# Fitting a nanobody to a mixed surface on an antibiotic biosynthesis monooxygenase

This site on an antibiotic biosynthesis monooxygenase from Actinomycetes mixes hydrophobic side chains with charged ones, where helices meet the edge of a sheet. A binder has to cover the former without stranding the latter away from water or a partner. All structures and outcomes here are unverified predictions from a structural model, not measurements.

Target sequence: MVVFVNRLVLTGSAAELEQRYAKVADFMRAQDGIIRYRLLRSRKDPSVYFNVAEWTDQERFDRALKDPRFRSLLAPVLEVVTGEPYVTDVVLAGEAVQVG

Starting nanobody: QVQLQESGGGLVQSGGSLRLSCAASRNIGIFDALGWYRQAPGNQRELVASISREGITRYVDSVKGRFTISRDIAENTVYLQMNSLNPEDTAVYYCKGVLFSDGDWKSYWGKGTQVTVSS

Structure prediction before any mutation:
């Protein structure tokens, strides 16, 4: 499993980012290997977002990125943000302890 | 690697016009999107106009009808024609290109050019 984390700083409106991202998200949820995604907005600095997406492996993530449909949907998103992307490995994980 | 360099900024009176140029070191047809951005002191850098690979243009409301983005692929240049300028257009203007290459999305910024509109 790989986790894609992208720190996004607005260079357009928040509404425009969220509308454009929703189209990318519709594409992503149909791709082989997507586990889940979240677009997060910082409470501290509302001009900052985080895109966090979990994929089964690097190969499936790379395949989705190369799809021409993804390129055409993502380019408008990148017009309204500056990104700092990272592909990461999970090095520690856990779930809440259930209380009886 | 791609280098972008803006030119054409300067001082102009309100109501005047300027044409900004952004010269690229490589074929601009490789970009999935090209755009002009501006940053006034104390503000974040924000989109002004963009042109997609297919030639579709978009503008923010504050510049519609006054500004025109265009490109000349043979000259590797993106332009911003700015008409009916007013003091609120004063900013540093940046050129940006985004493209998918070598399995990754890449963004390239120019160094910026100052536009100052006097009343």
């Amino acid at each position: 499993m790989v986790v894609f984390v992208n720190r996004l700083v607005l260079t357009g409106s928040a509404a425009e980012l969220e509308q454009r991202y929703a189209k990318v998200a519709d594409f992503m949820r149909a791709q082989d290997g997507i586990i889940r995604y979240r677009l997060l907005r910082s409470r501290k600095d509302p001009s900052v977002y985080f895109n966090v997406a979990e994929w089964t492996d690097q190969e499936r993530f790379d395949r989705a990125l190369k799809d021409p449909r993804f390129r055409s949907l993502l380019a408008p998103v990148l017009e309204v943000v500056t990104g700092e992307p990272y592909v990461t490995d999970v090095v520690l994980a856990g779930e809440a302890v259930q209380v009886g | 690697q791609v280098q972008l360099q803006e030119s054409g900024g300067g001082l102009v009176q309100s109501g005047g016009s300027l044409r900004l140029s952004c010269a690229a070191s490589r074929n601009i047809g490789i970009f999935d999107a090209l755009g002009w951005y501006r940053q006034a002191p104390g503000n974040q850098r924000e989109l002004v106009a963009s042109i997609s690979r297919e030639g579709i243009t978009r503008y923010v409301d504050s510049v519609k009808g006054r500004f025109t983005i265009s490109r000349d692929i043979a000259e590797n240049t993106v332009y911003l024609q700015m008409n009916s300028l007013n003091p609120e257009d004063t900013a540093v203007y940046y050129c940006k290109g985004v493209l998918f290459s070598d399995g990754d999305w890449k963004s390239y910024w120019g160094k910026g050019t100052q536009v100052t509109v006097s009343s």

Numbering is sequential along each chain, with no antibody scheme, and every mutation is in the nanobody.

In the starting model, the nanobody's CDR3 laid F100 and W105 against the target's helices, while its K96 hydrogen-bonded to the target backbone. Its A33, Y37 and S50 surrounded target E79, and its D32 paired with target R71. Framework L47 made a backbone-to-backbone hydrogen bond with target T11.

## 1. K96Y

K96Y, in CDR3, gave a far poorer predicted binder. The lysine had hydrogen-bonded to the backbone of target L78 and V81, where a helix ends and a strand begins. With tyrosine, the complex could not be modelled reliably. A flexible, positive side chain suits the carbonyls at a helix end, and a rigid, neutral ring probably could not replace it.

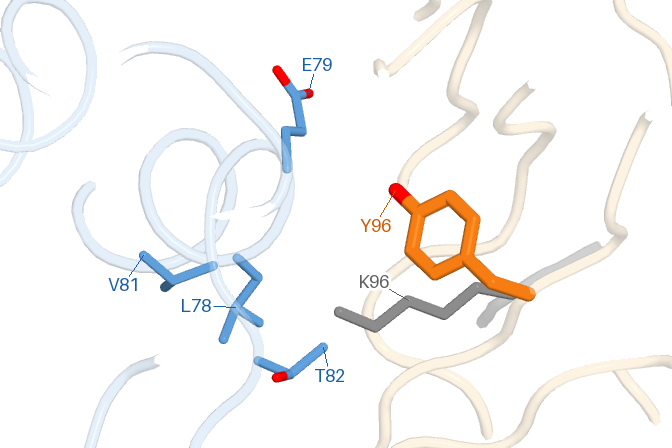
K96Y beside target L78, E79, V81 and T82, with the old side chain gray, the new one orange and target residues blue. Dashes in these pictures mark polar contacts in a single prediction; the description keeps to bonds found in a majority of the models.

## 2. A33V, S50D and K96R

Combining A33V in CDR1, S50D in CDR2 and K96R also made a far poorer predicted binder, with no dependable placement. A33 and S50 had both rested against target E79, the serine hydrogen-bonding to it. Aspartate may have repelled that glutamate, valine may have crowded it, and arginine may not have reproduced the lysine's backbone bonds. These effects could not be separated.

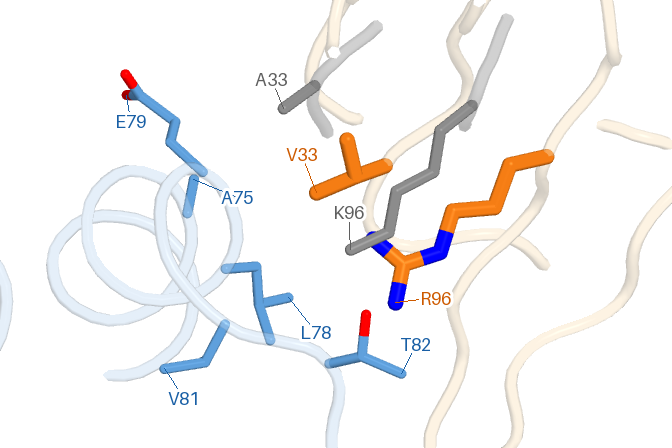
K96R and A33V near target A75, L78, E79, V81 and T82.

## 3. S50I, K96G and F100L

The design carrying S50I, K96G and F100L was a poorer predicted binder, and its position on the target was uncertain. Neither isoleucine nor glycine could supply the side-chain hydrogen bonds that S50 and K96 had made. Leucine also offered less surface than the CDR3 phenylalanine that had touched target L65 and R71. Any of these could have contributed.

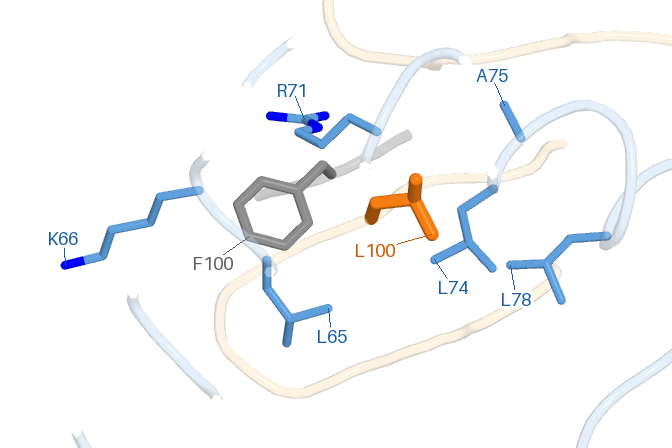
F100L among target L65, K66, R71, L74, A75 and L78.

## 4. S50K

S50K alone produced a far poorer predicted binder. The serine's hydrogen bond to target E79 was given up, and no credible complex emerged. Although lysine complements glutamate in charge, it was probably too long for a position already touching its partner.

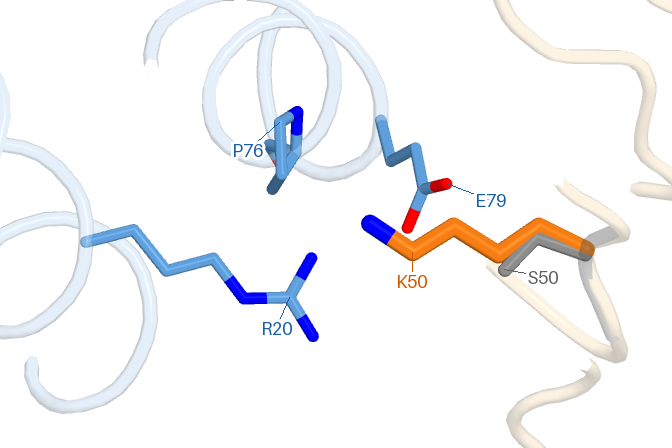
S50K laid onto the earlier design's pose, near target R20, P76 and E79.

## 5. A33Y, R58Y and W105D

With A33Y, R58Y and W105D, the nanobody was a far poorer predicted binder that the model could not place with confidence. Replacing R58 in CDR2 removed a positive charge near target R20. However, A33Y put a large ring beside target E79, and W105D swapped the indole covering target R71, L74, A75 and L78 for a small acid. Crowding and lost hydrophobic cover were both plausible causes.

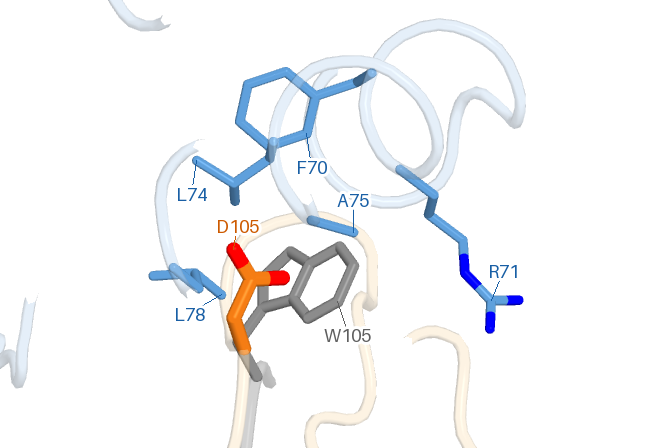
W105D laid onto the earlier design's pose, near target F70, R71, L74, A75 and L78.

## 6. D32S

A far poorer predicted binder resulted from D32S in CDR1. The aspartate had formed a salt bridge with target R71, and the serine variant had no trustworthy pose. Serine probably lacked both the charge to keep that pairing and the length to make other contacts in its place.

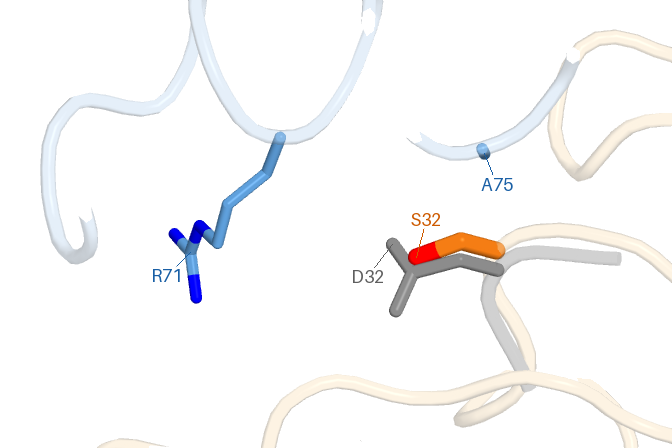
D32S beside target R71 and A75.

## 7. D32N, F100Y and W105N

D32N, F100Y and W105N together yielded a far poorer predicted binder, again without a reliable pose. The mutations neutralized the partner of target R71, added a hydroxyl to the ring beside target L65, and removed the indole from the target's leucines. Making a hydrophobic contact more polar was a possible cause, but no mutation was isolated.

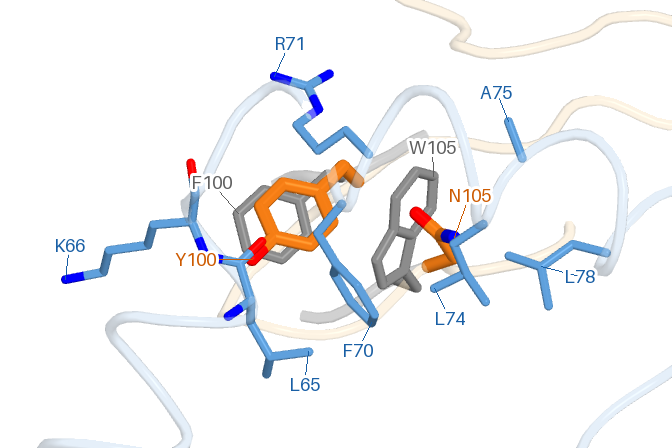
F100Y and W105N laid onto the earlier design's pose, near target L65, R71, L74 and L78.

## 8. V98I

V98I, in CDR3, gave a far better predicted binder and replaced the starting design as the running best. Valine had only grazed target L78, whereas isoleucine sat against both L78 and E79. The extra methylene probably filled a gap beside the helix while preserving valine's branched, hydrophobic character.

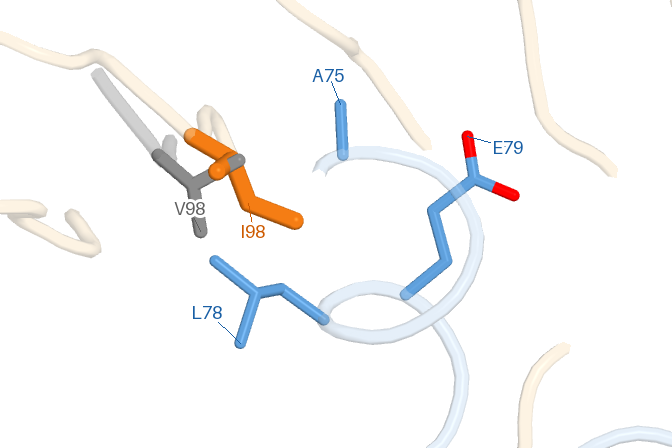
V98I beside target A75, L78 and E79.

## 9. L99R

L99R, at the next CDR3 position, was neither a better nor a poorer predicted binder and was not kept. Neither leucine nor arginine touched the target consistently, which probably explained why so large a chemical change mattered so little.

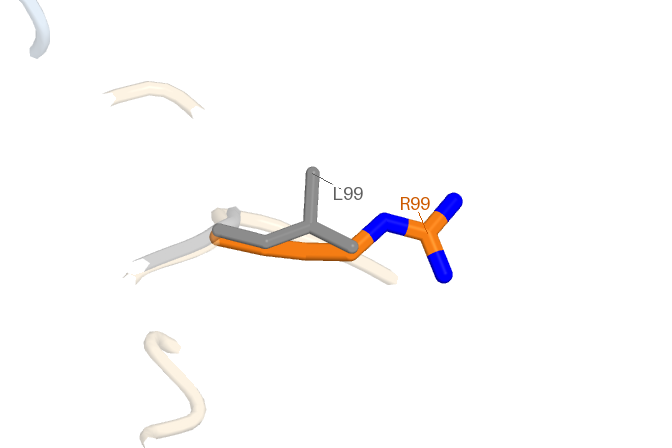
L99R, with no target residue close enough to be drawn.

## 10. D32Q, R53K and G103S

D32Q, R53K and G103S made a better predicted binder, and all were carried into the running best. Glutamine gave up the salt bridge but still lay along target R71 and now reached A75. In CDR2, R53 had held a positive charge near target R71, while K53 made no lasting contact. In CDR3, S103 brushed target D62 and L65, where glycine had made no regular contact.

The nanobody's aromatics also shifted: F100 gained contact with target L65, L74 and L78, while W105 left R71 and A75. Reduced repulsion or better packing could have explained the gain, but no single mutation could be credited.

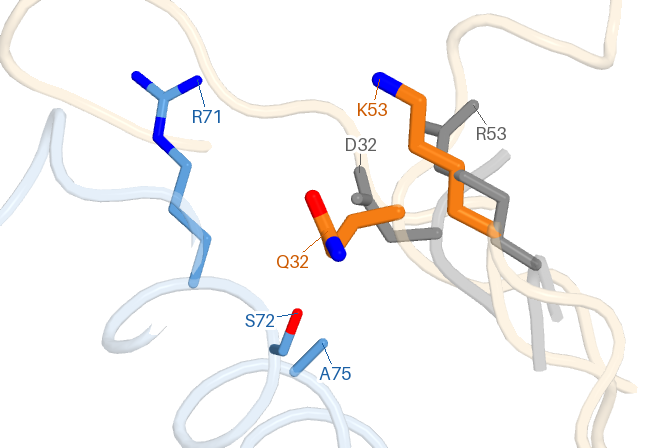
D32Q and R53K near target R71, S72 and A75.

## 11. S107E

Adding S107E in CDR3 gave a better predicted binder, which became the running best. Serine had made no consistent contact, while the longer glutamate lightly touched target L78 and the strand residues V81, T82 and G83. Such faint contacts did not clearly explain the improvement.

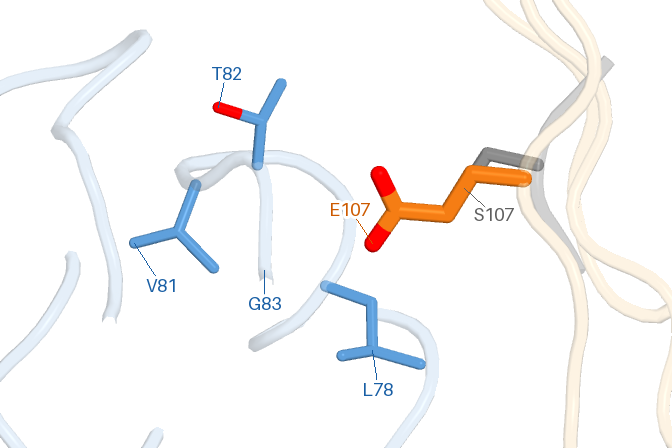
S107E near target L78, V81, T82 and G83.

## 12. Q32E

Q32E was about as good a predicted binder as the running best and was not adopted. Glutamate lay against target R71 and A75 just as glutamine had, without restoring the salt bridge. In this background, side-chain reach appeared to matter more than charge.

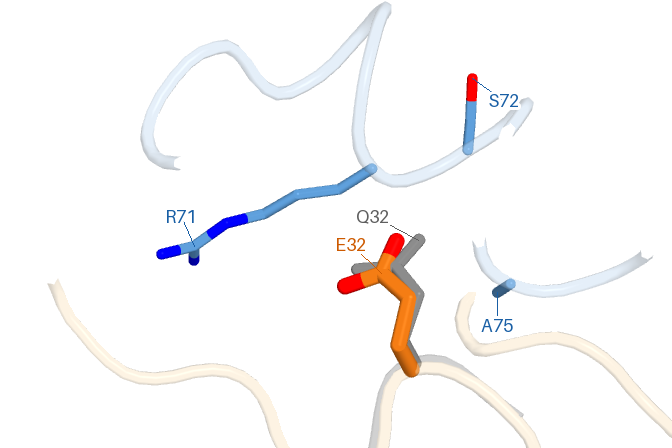
Q32E beside target R71, S72 and A75.

## 13. S103R

Predicted binding was essentially unchanged by S103R, so serine stayed. Arginine replaced light contacts with target F61, D62 and L65 with a salt bridge to D62. The cost of desolvating the charges and restraining a flexible side chain may have cancelled the benefit.

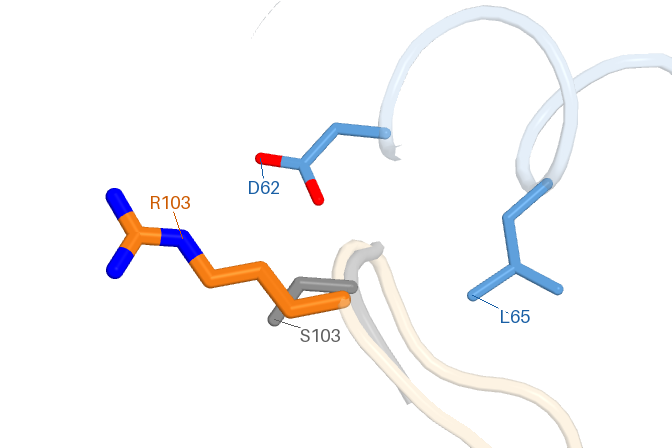
S103R near target D62 and L65.

## 14. A33L

A33L was a poorer predicted binder. Leucine still touched target E79, but its surroundings rearranged. The nanobody's Q32 lost target R71 and A75, and its Y37 no longer lay against E79. New contacts did not compensate: nanobody L47 touched E79, R58 formed a salt bridge with it, and E107 hydrogen-bonded to target T82. The larger side chain probably pushed CDR1 away from the helix.

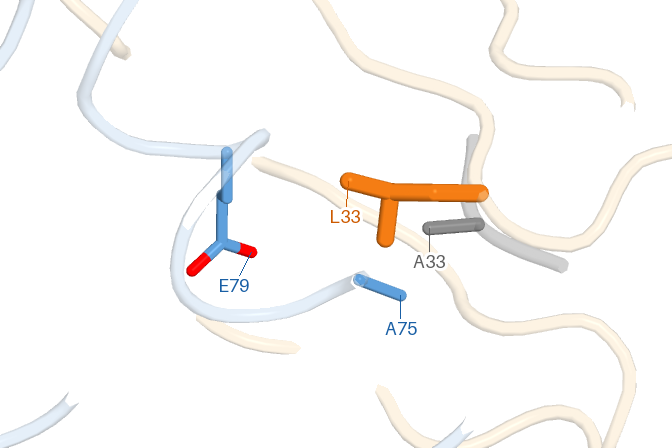
A33L beside target A75 and E79.

## 15. Q32W, R58V and E107T

The combination of Q32W, R58V and E107T was a far poorer predicted binder, with no convincing arrangement on the target. Tryptophan may have been too bulky for glutamine's place against target R71 and A75, and threonine removed the glutamate that had grazed the target strand. Any benefit from removing the positive charge near target R20 could not be distinguished.

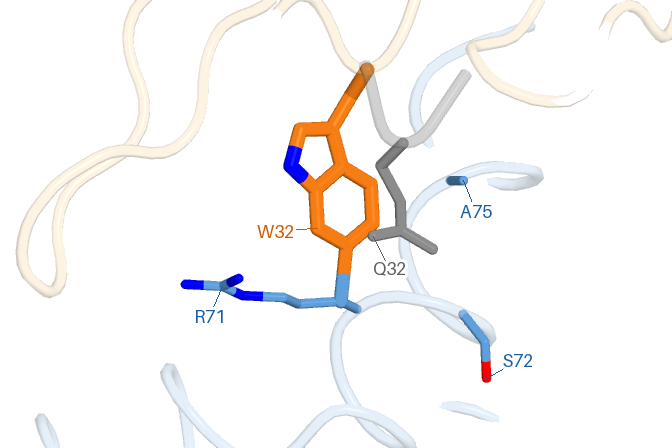
Q32W beside target R71, S72 and A75.

## 16. Q32K

Q32K proved a comparable predicted binder and left the running best in place. Lysine kept contact with target A75 but moved from R71 to S72, to which it hydrogen-bonded. Elsewhere, nanobody Q44 reached target L10, S103 settled against target D62, and D102 traded contact with target K66 for a backbone hydrogen bond to R71. Position 32 thus tolerated long polar side chains of either charge or none.

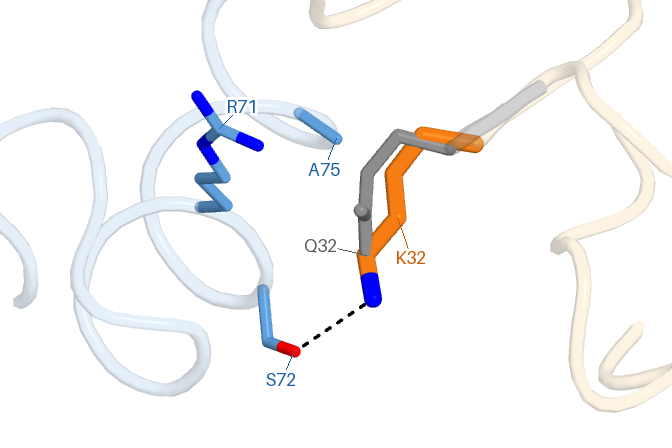
Q32K beside target R71, S72 and A75.

## 17. A33I, K96L and D102E

A33I, K96L and D102E gave a far poorer predicted binder. Leucine at 96 lost the hydrogen bonds to the backbone of target L78 and V81. Isoleucine at 33 touched target A75 as well as E79, but nanobody Q32 lost target R71 and A75, and I98 lost E79. In CDR3, E102 kept its contact with target K66 and added a backbone hydrogen bond to R71. The losses at 96 and around 33 echoed earlier designs, though their shares remained unknown.

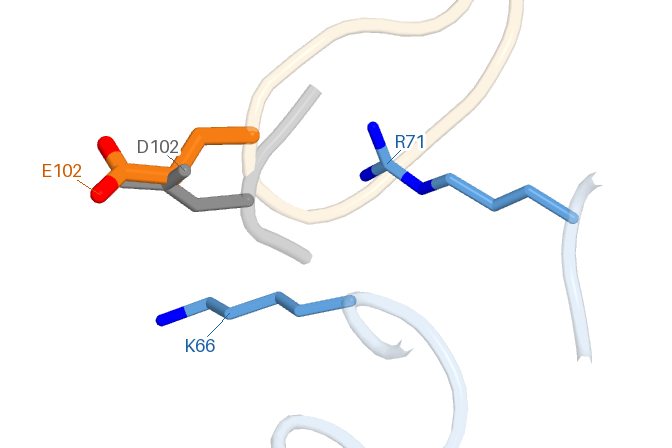
D102E near target K66 and R71.

## What the predictions favor on this target

The overall best was design 11, which carried D32Q, R53K, V98I, G103S and S107E. It was a far better predicted binder than the start, with a confidently modelled interface.

Its sequence: QVQLQESGGGLVQSGGSLRLSCAASRNIGIFQALGWYRQAPGNQRELVASISKEGITRYVDSVKGRFTISRDIAENTVYLQMNSLNPEDTAVYYCKGILFSDSDWKEYWGKGTQVTVSS

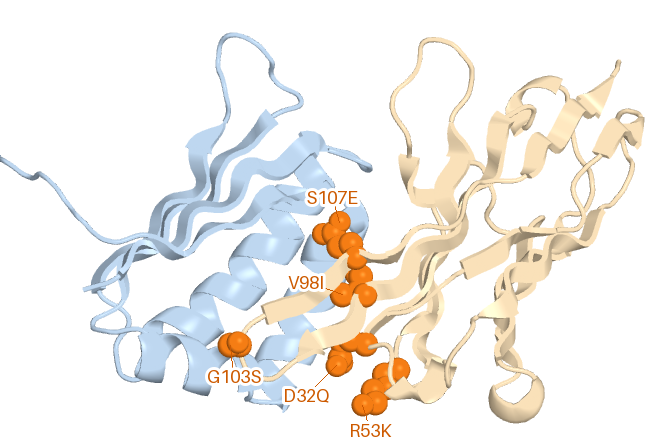
The whole final complex, with the target pale blue, the nanobody pale orange and side chains that differ from the start as orange spheres.

The predictions favor hydrophobic cover for target L65, L74 and L78. Isoleucine at nanobody position 98 gave the clearest single gain, and F100 and W105 covered the rest of this patch, although those two were only ever mutated alongside other positions. They also favor lysine at 96, bonded to the backbone of target L78 and V81, since every design replacing it was a poorer predicted binder.

Around target E79, the models favor a small A33 and a small hydrogen-bonding S50, supported by framework Y37, with L47 bonded to the target backbone at T11. Position 32 suited a long polar side chain against the target helix near R71 and A75, and glutamate was preferred to serine at 107. Arginine at 99 or 103 added nothing.

The predictions argue against bulk at 33 or 50, serine at 32, and probably small polar residues at 105. A new salt bridge was not enough to make a better predicted binder, particularly when it came at the expense of existing packing.